# Mutating a minibinder against a peptidoglycan binding-like domain

The target is a peptidoglycan binding-like domain-containing protein, possibly just one domain of it.

Target sequence: MDIQEDTLAPIVIDLGTARKGQLDESWLRMFGGWIKILLKSMFGDVDIPVKVRGTPSEIRSFAGALNGEKNYMQALQQYGLNDKKTYANKYTLNKSIEKFEKTTGLKWPFK

Starting minibinder, 72 residues: QIYTLAYEVPADSSGGNRITFFLLAAAMLPDDDDIEIEVVVERRPKGEDDLTEEELRRAAREAVERLKKRKQ

This is the structural model for those sequences.
């Protein structure tokens, strides 16, 4: 009876929220939740519609951070925490996050 | 002005096809920050095979080329 699978409403992520003067605490909280969902969908069982809005630079920097998270999570799973390849992927992820935050004015929810 | 870049990707079995399309398309966007782009990647019903990375790359390239033509 307690089936929790439902179709979630489309996620709309406006990467220009800070640029448009619309950033607040509530938006950042939702953004963190949206990223968690996106990362889960890369490796699993959540599949929701997503719309991402922004300038090309904003979108590209966001994609870089997501790709960095994907690569780091894969390295953690494959090599474990104490491995040179895992360290390298964490370094690259951190650089991608820095670029994202500089480009968008947003804060990446995981560090 | 907002330009839409849209693609429907089979979501069956691996949630990664939509993310992979997004990553590939983002890398191909024009260097023109005077425009806004809305990337829309919809899921499709189960029962379709996953696309290969090469198929996703081709789809992303074609979507970006359509966007570039509309911008002109």
């Amino acid at each position: 009876m307690d089936i929790q699978e439902d179709t979630l409403a489309p996620i709309v992520i406006d990467l220009g929220t800070a640029r448009k003067g619309q950033l607040d605490e509530s938006w950042l909280r939702m953004f963190g939740g949206w990223i968690k969902i996106l990362l889960k969908s890369m490796f699993g069982d959540v599949d929701i519609p997503v719309k991402v809005r922004g300038t090309p630079s904003e979108i590209r920097s966001f994609a870089g951070a997501l790709n960095g998270e994907k690569n780091y999570m894969q390295a953690l799973q494959q090599y474990g925490l104490n491995d040179k390849k895992t360290y390298a992927n964490k370094y690259t992820l951190n650089k991608s996050i820095e670029k994202f935050e500089k480009t968008t004015g947003l804060k990446w929810p995981f560090k | 002005q907002i330009y839409t870049l849209a693609y429907e990707v089979p979501a069956d079995s691996s949630g990664g096809n939509r993310i992979t399309f997004f990553l590939l398309a983002a890398a191909m966007l024009p260097d023109d920050d005077d425009i806004e782009i809305e990337v829309v990647v919809e899921r499709r019903p189960k029962g379709e095979d996953d696309l290969t990375e090469e198929e996703l790359r081709r789809a992303a390239r074609e979507a970006v080329e359509r966007l570039k033509k509309r911008k002109q």

All structures and binding outcomes here come from calculation, not experiment.

The binder's second strand pairs with a target strand, with backbone hydrogen bonds from Ile37 to target Gly54 and from Val39 to target Val52. Its first helix sets Phe22 against target Val52, Ile59, Phe62, Ala63 and Leu66. Salt bridges link binder Arg18 to target Asp47, Asp31 to Arg60, Glu36 to Arg19 and Lys20, and Glu38 to Arg53.

Each variant is made from, and compared with, the best design so far.

## 1. Leu24→Phe/Val40→Ile

This pair is predicted to strengthen binding. Position 24, in the first helix, has no lasting target contact either way. On the pairing strand, Ile40 rests against target Lys51 as valine did, and binder Ala26 now meets target Ile59. Isoleucine suits a strand and may cover more of the lysine's hydrocarbon stem, though neither mutation is tested alone. Both are carried forward.

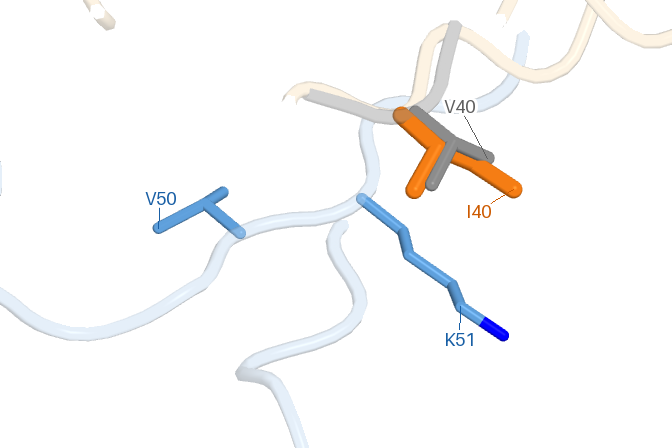
Val40→Ile beside target Val50 and Lys51, with the old side chain gray, the new one orange and target residues blue. Throughout, dashed lines are the polar contacts of just the one model drawn; the text counts only contacts that most of the models share.

## 2. Ile2→Val/Thr20→Ile

The calculation disfavors this variant. Shortening residue 2, in the first strand, removes its packing against target Arg53, a possible cost. Helix position 20 makes no persistent contact before or after. Neither mutation is kept.

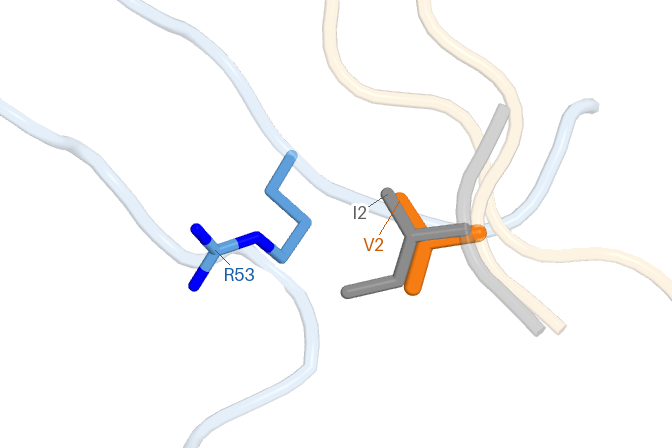
Ile2→Val near target Arg53.

## 3. Pro30→Met/Leu67→Ala

These mutations are predicted to be very harmful. Loop residue Pro30 only grazes target Pro56 and Arg60, and methionine grazes just Pro56. Position 67, in the second helix, has no stable target contact. Binder Val41 gains a backbone hydrogen bond to target Val50, while Ala26 leaves target Ile59. Losing proline's rigidity or leucine's bulk may unsettle the binder itself.

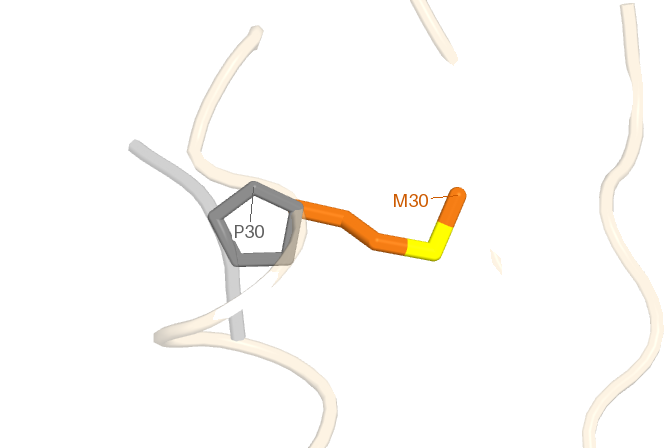
Pro30→Met, with no target residue near enough to draw.

## 4. Gly15→Ser/Pro30→Met

Predicted binding weakens sharply. Both loop positions remain at the fringe of the interface, but the pose shifts. Binder Asn17 gains a hydrogen bond to target Lys70, while Ile19 loses target Met42 and Phe22 loses target Val52. Glycine and proline have unusual backbone preferences, so either replacement could reshape a loop.

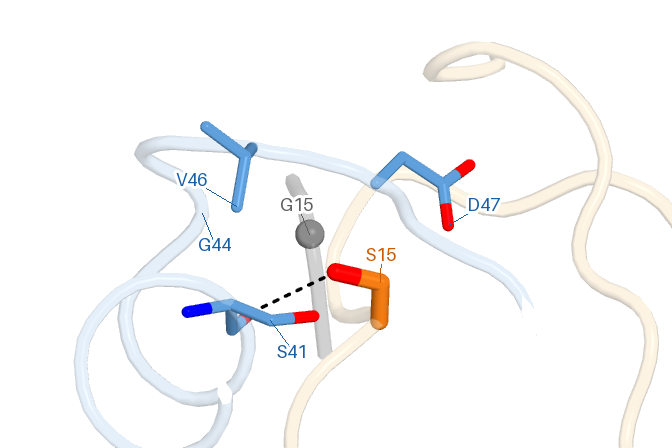
Gly15→Ser with target Ser41, Gly44, Val46 and Asp47.

## 5. Ala26→Val/Glu38→Tyr

The combination is predicted to be severely damaging, and no reliable pose emerges. Previously, helix residue Ala26 touched target Ile59, while strand residue Glu38 lay against target Lys51 and formed a salt bridge with Arg53. Tyrosine removes that charge pairing, and valine may crowd the helix contact.

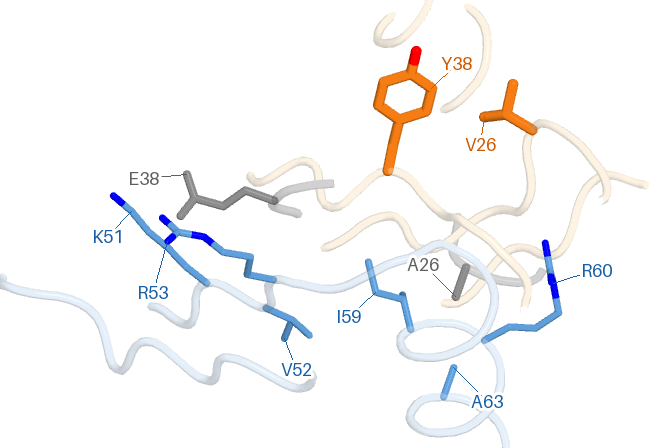
Glu38→Tyr and Ala26→Val laid onto the earlier pose, with target Lys51, Val52, Arg53, Ile59, Arg60 and Ala63.

## 6. Arg18→Val/Thr20→Ile

The calculation favors this variant. Helix residue 18 gives up its salt bridge to target Asp47. As valine, it hydrogen-bonds to Asp47 through its backbone and nestles against target Asp47, Ile48, Pro49 and Val50. Binder Val41 gains a backbone bond to Val50, although Phe22 loses target Ala63 and Leu66.

A compact nonpolar side chain may suit this largely hydrophobic stretch better than a long, charged one. Ile20 has no lasting contact and also appeared in disfavored variant 2, which points toward Val18 without isolating it. Both mutations join the best design so far.

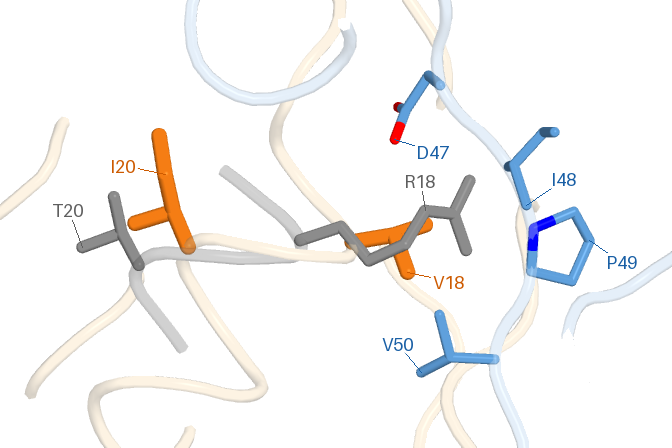
Arg18→Val and Thr20→Ile, with target Asp47, Ile48, Pro49 and Val50.

## 7. Ile2→Val/Pro30→Met

This pair is predicted to weaken binding greatly. Val2 now packs against target Arg53, which Ile2 only brushed, and Met30 stays marginal. However, the pose moves and binder Val18 loses target Asp47 and Ile48. Pro30→Met has accompanied large losses with different partners, making it a likely contributor.

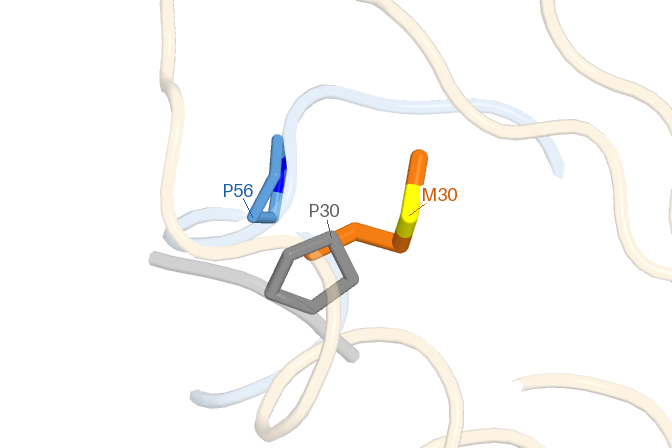
Pro30→Met near target Pro56.

## 8. Ala6→Val/Leu67→Ala

The variant is strongly disfavored by the calculation. Neither strand position 6 nor helix position 67 holds a target contact, before or after. Yet binder Val18 loses packing with target Asp47 and Val50, and Ala26 loses target Ile59. The effect is presumably indirect, perhaps through the binder's internal packing.

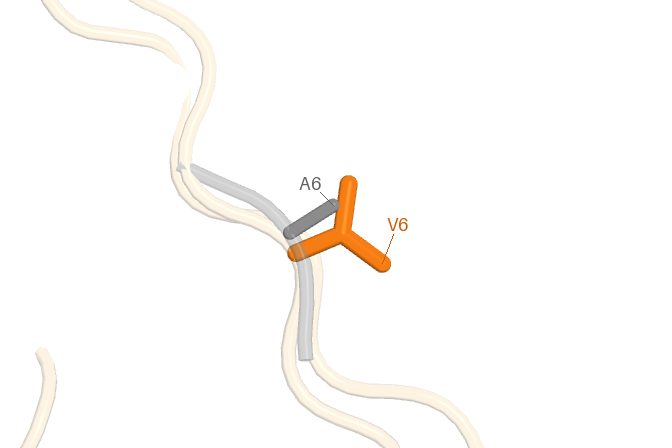
Ala6→Val, with no target residue within drawing range.

## 9. Leu29→Ile/Val41→Ile

These conservative swaps are predicted to be highly damaging. Loop residue 29 keeps target Pro56 and its backbone bond to Arg60, but loses Ile59. Strand residue 41 keeps its backbone bond to target Val50 but no longer packs against it. Binder Val18 also loses target Asp47 and Ile48. Side-chain shape seems to matter here as well as hydrophobicity.

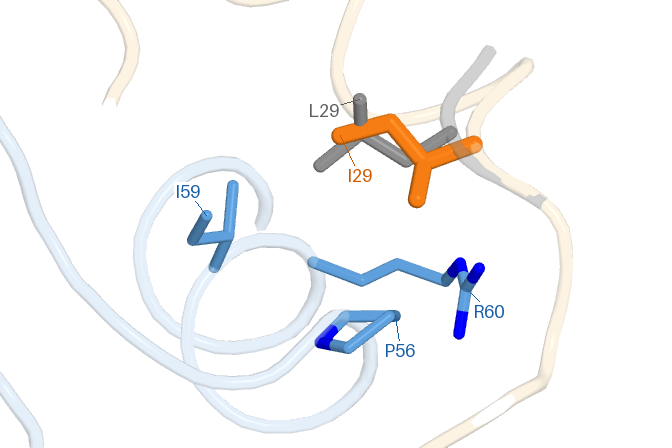
Leu29→Ile with target Pro56, Ile59 and Arg60.

## 10. Asp12→Gly/Gly15→Ser

Binding is predicted to become much weaker. Loop position 12 has no steady contact in either form. Where Gly15 only skimmed the target, Ser15 hydrogen-bonds to target Ser41, Asp47 and Ile48. The pose shifts, however, and binder Val18 loses Asp47 and Ile48. The new polar bonds apparently fail to compensate for the disturbed fit.

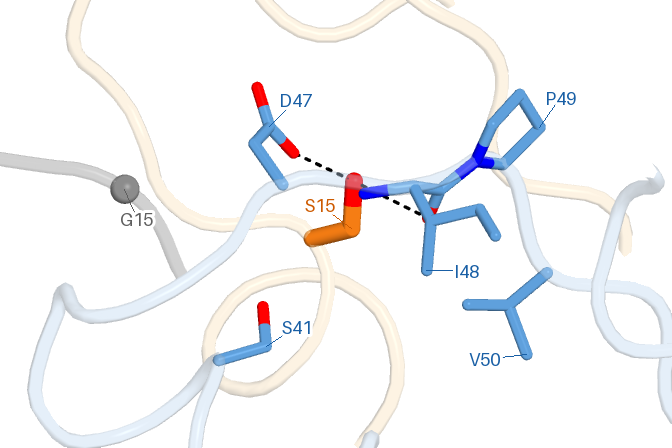
Gly15→Ser, with the old binder laid onto the new pose, near target Ser41, Asp47, Ile48, Pro49 and Val50.

## 11. Glu36→Lys/Arg43→His

The calculation strongly disfavors these strand mutations. Glu36 formed salt bridges with target Arg19 and Lys20, despite lying near the acidic Asp14. Lysine brings positive charge to those basic residues and makes only glancing contact. His43 retains none of arginine's interactions: a salt bridge to target Asp6, a hydrogen bond to the Asp47 backbone, and packing on Asp47 and Pro49. Lost charge complementarity is a plausible cause at either position.

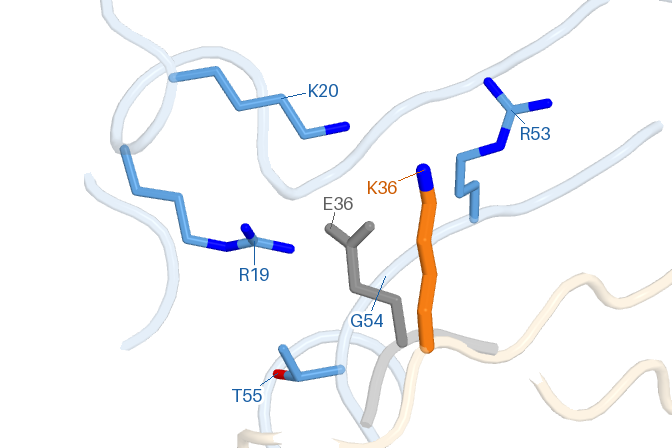
Glu36→Lys with target Arg19, Lys20, Arg53, Gly54 and Thr55.

## 12. Gly15→Ser/Pro30→Met

Repeated with Val18 and Ile20 present, this pair is again predicted to be very harmful. Ser15 and Met30 hardly reach the target. In the shifted pose, binder Ile20 meets target Met42, Leu66 and Asn67, while Val18 loses target Asp47 and Ile48. The original loop residues may help position the helix between them.

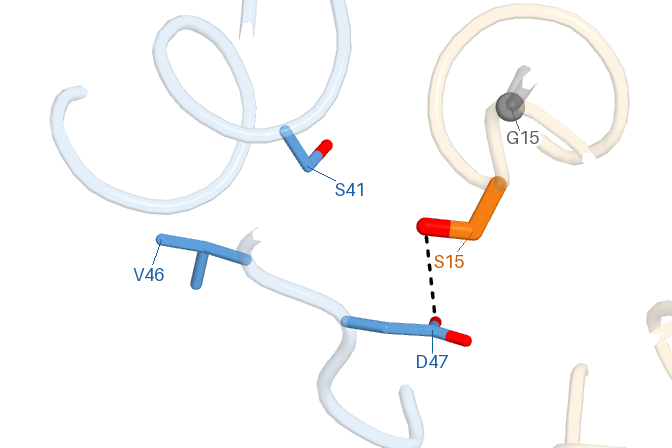
Gly15→Ser, with the old binder overlaid on the new pose, near target Ser41, Val46 and Asp47.

## 13. Ile2→Val/Phe21→Ser

A large loss of binding is predicted. Val2 gains packing against target Arg53, and helix position 21 has no stable target contact either way. Binder Val18 again loses target Asp47 and Ile48. Phe21 may support the binder's own core, but the contacts leave the cause open.

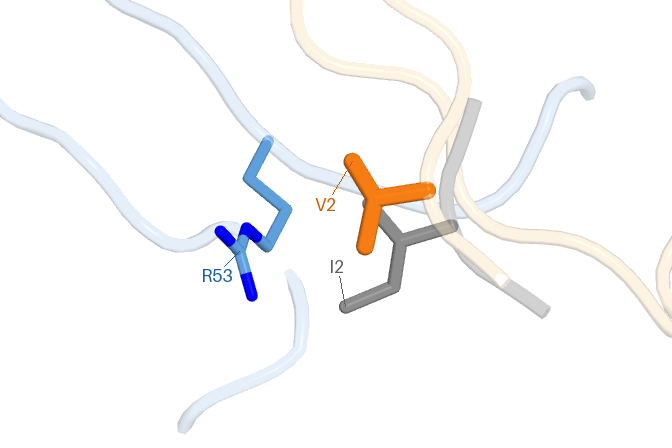
Ile2→Val beside target Arg53.

## 14. Ser14→Glu/Ala26→Phe

This variant is predicted to be severely damaging, with no trustworthy placement on the target. Loop residue Ser14 had only brushed target Gly44, whereas Ala26 sat against target Ile59. An aromatic ring may not fit there, although the added charge could also contribute.

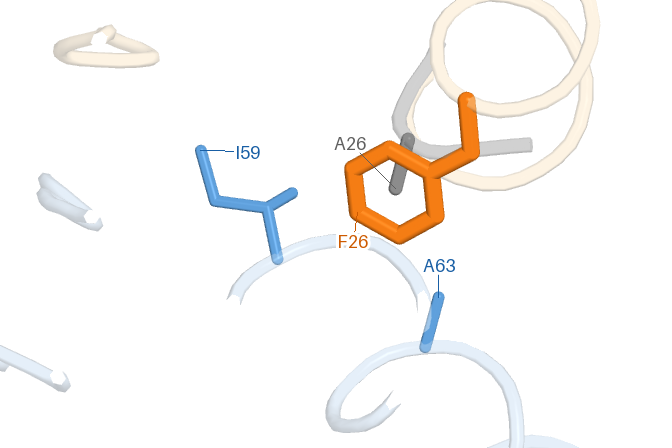
Ala26→Phe with target Ile59 and Ala63.

## 15. Ala26→Val/Glu53→Phe

The pair is predicted to weaken binding substantially. Despite its greater size, Val26 only skims target Ile59 and Arg60. In the second helix, Phe53 loses glutamate's faint contact with target Lys70. Binder Leu23 also leaves target Leu66 and Asn67. Together with variants 5 and 14, this suggests that bulk at position 26 keeps the first helix from seating.

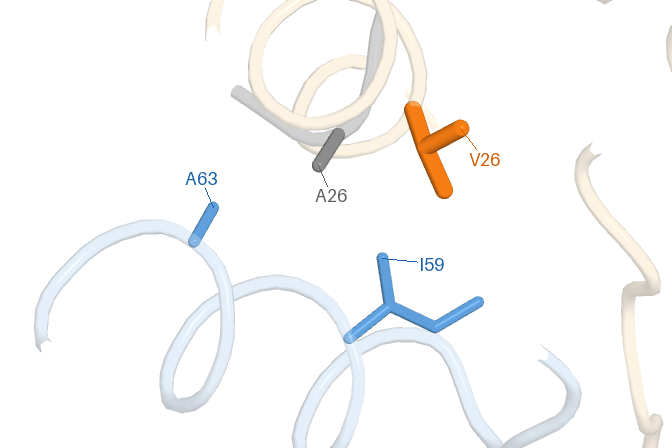
Ala26→Val with target Ile59 and Ala63.

## 16. Glu36→Met/Ile37→Thr

The calculation heavily disfavors this variant. Met36 packs against target Arg19 and Gly54 but cannot form salt bridges. Thr37 retains the backbone bond to Gly54 and contact with target Ile59, but loses Pro56. As with lysine, removing the acid at position 36 may be costly, and so may the smaller, more polar residue at 37.

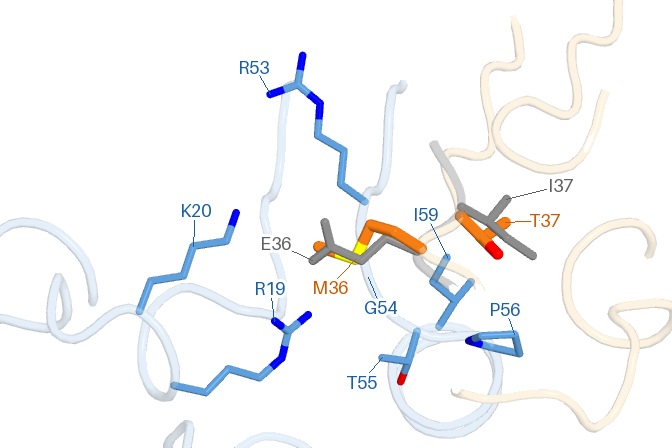
Glu36→Met and Ile37→Thr with target Arg19, Lys20, Arg53, Gly54, Thr55, Pro56 and Ile59.

## The final design and what the target wants

Variant 6 is the overall best, carrying Arg18→Val/Thr20→Ile/Leu24→Phe/Val40→Ile. It is predicted to bind far better than the start, with a confidently modelled interface.

Final sequence: QIYTLAYEVPADSSGGNVIIFFLFAAAMLPDDDDIEIEVIVERRPKGEDDLTEEELRRAAREAVERLKKRKQ

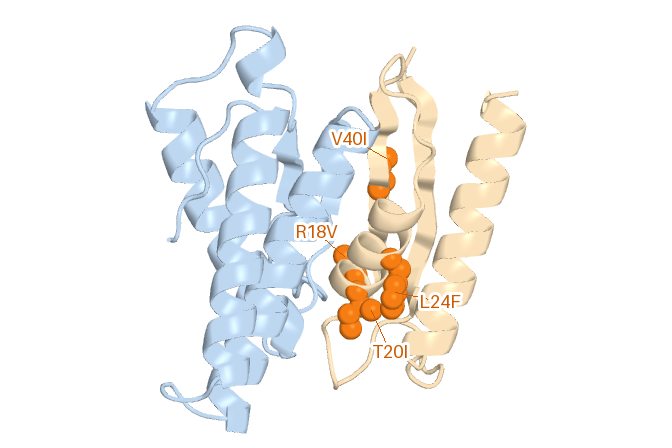
The final complex, with the target pale blue, the binder pale orange and side chains differing from the start as orange spheres.

The predictions favor a binder strand whose backbone pairs residues 37, 39 and 41 with target Gly54, Val52 and Val50, with Ile40 against target Lys51. Beside it, they favor a nonpolar helix face: compact Val18 on target residues 47–50, Ile19 on Met42, aromatic Phe22 on Val52, Ile59 and Phe62, Leu23 on Ala63 and Leu66, and small Ala26 on Ile59. Binder Leu29 and Ile37 cover target Pro56 and Ile59.

Around this core, the favored design matches charges. Binder Asp31 faces target Arg60, Glu36 faces Arg19 and Lys20, Glu38 faces Arg53, and Arg43 faces Asp6.

Because mutations came in pairs, individual preferences remain inferences. The calculations argue against enlarging binder Ala26, removing the charges at 36, 38 or 43, or reshaping Leu29, Ile37 or Val41. They also discourage replacing Gly15 or Pro30 and shrinking Ile2, Phe21 or Leu67, even though these residues make little or no contact with the target.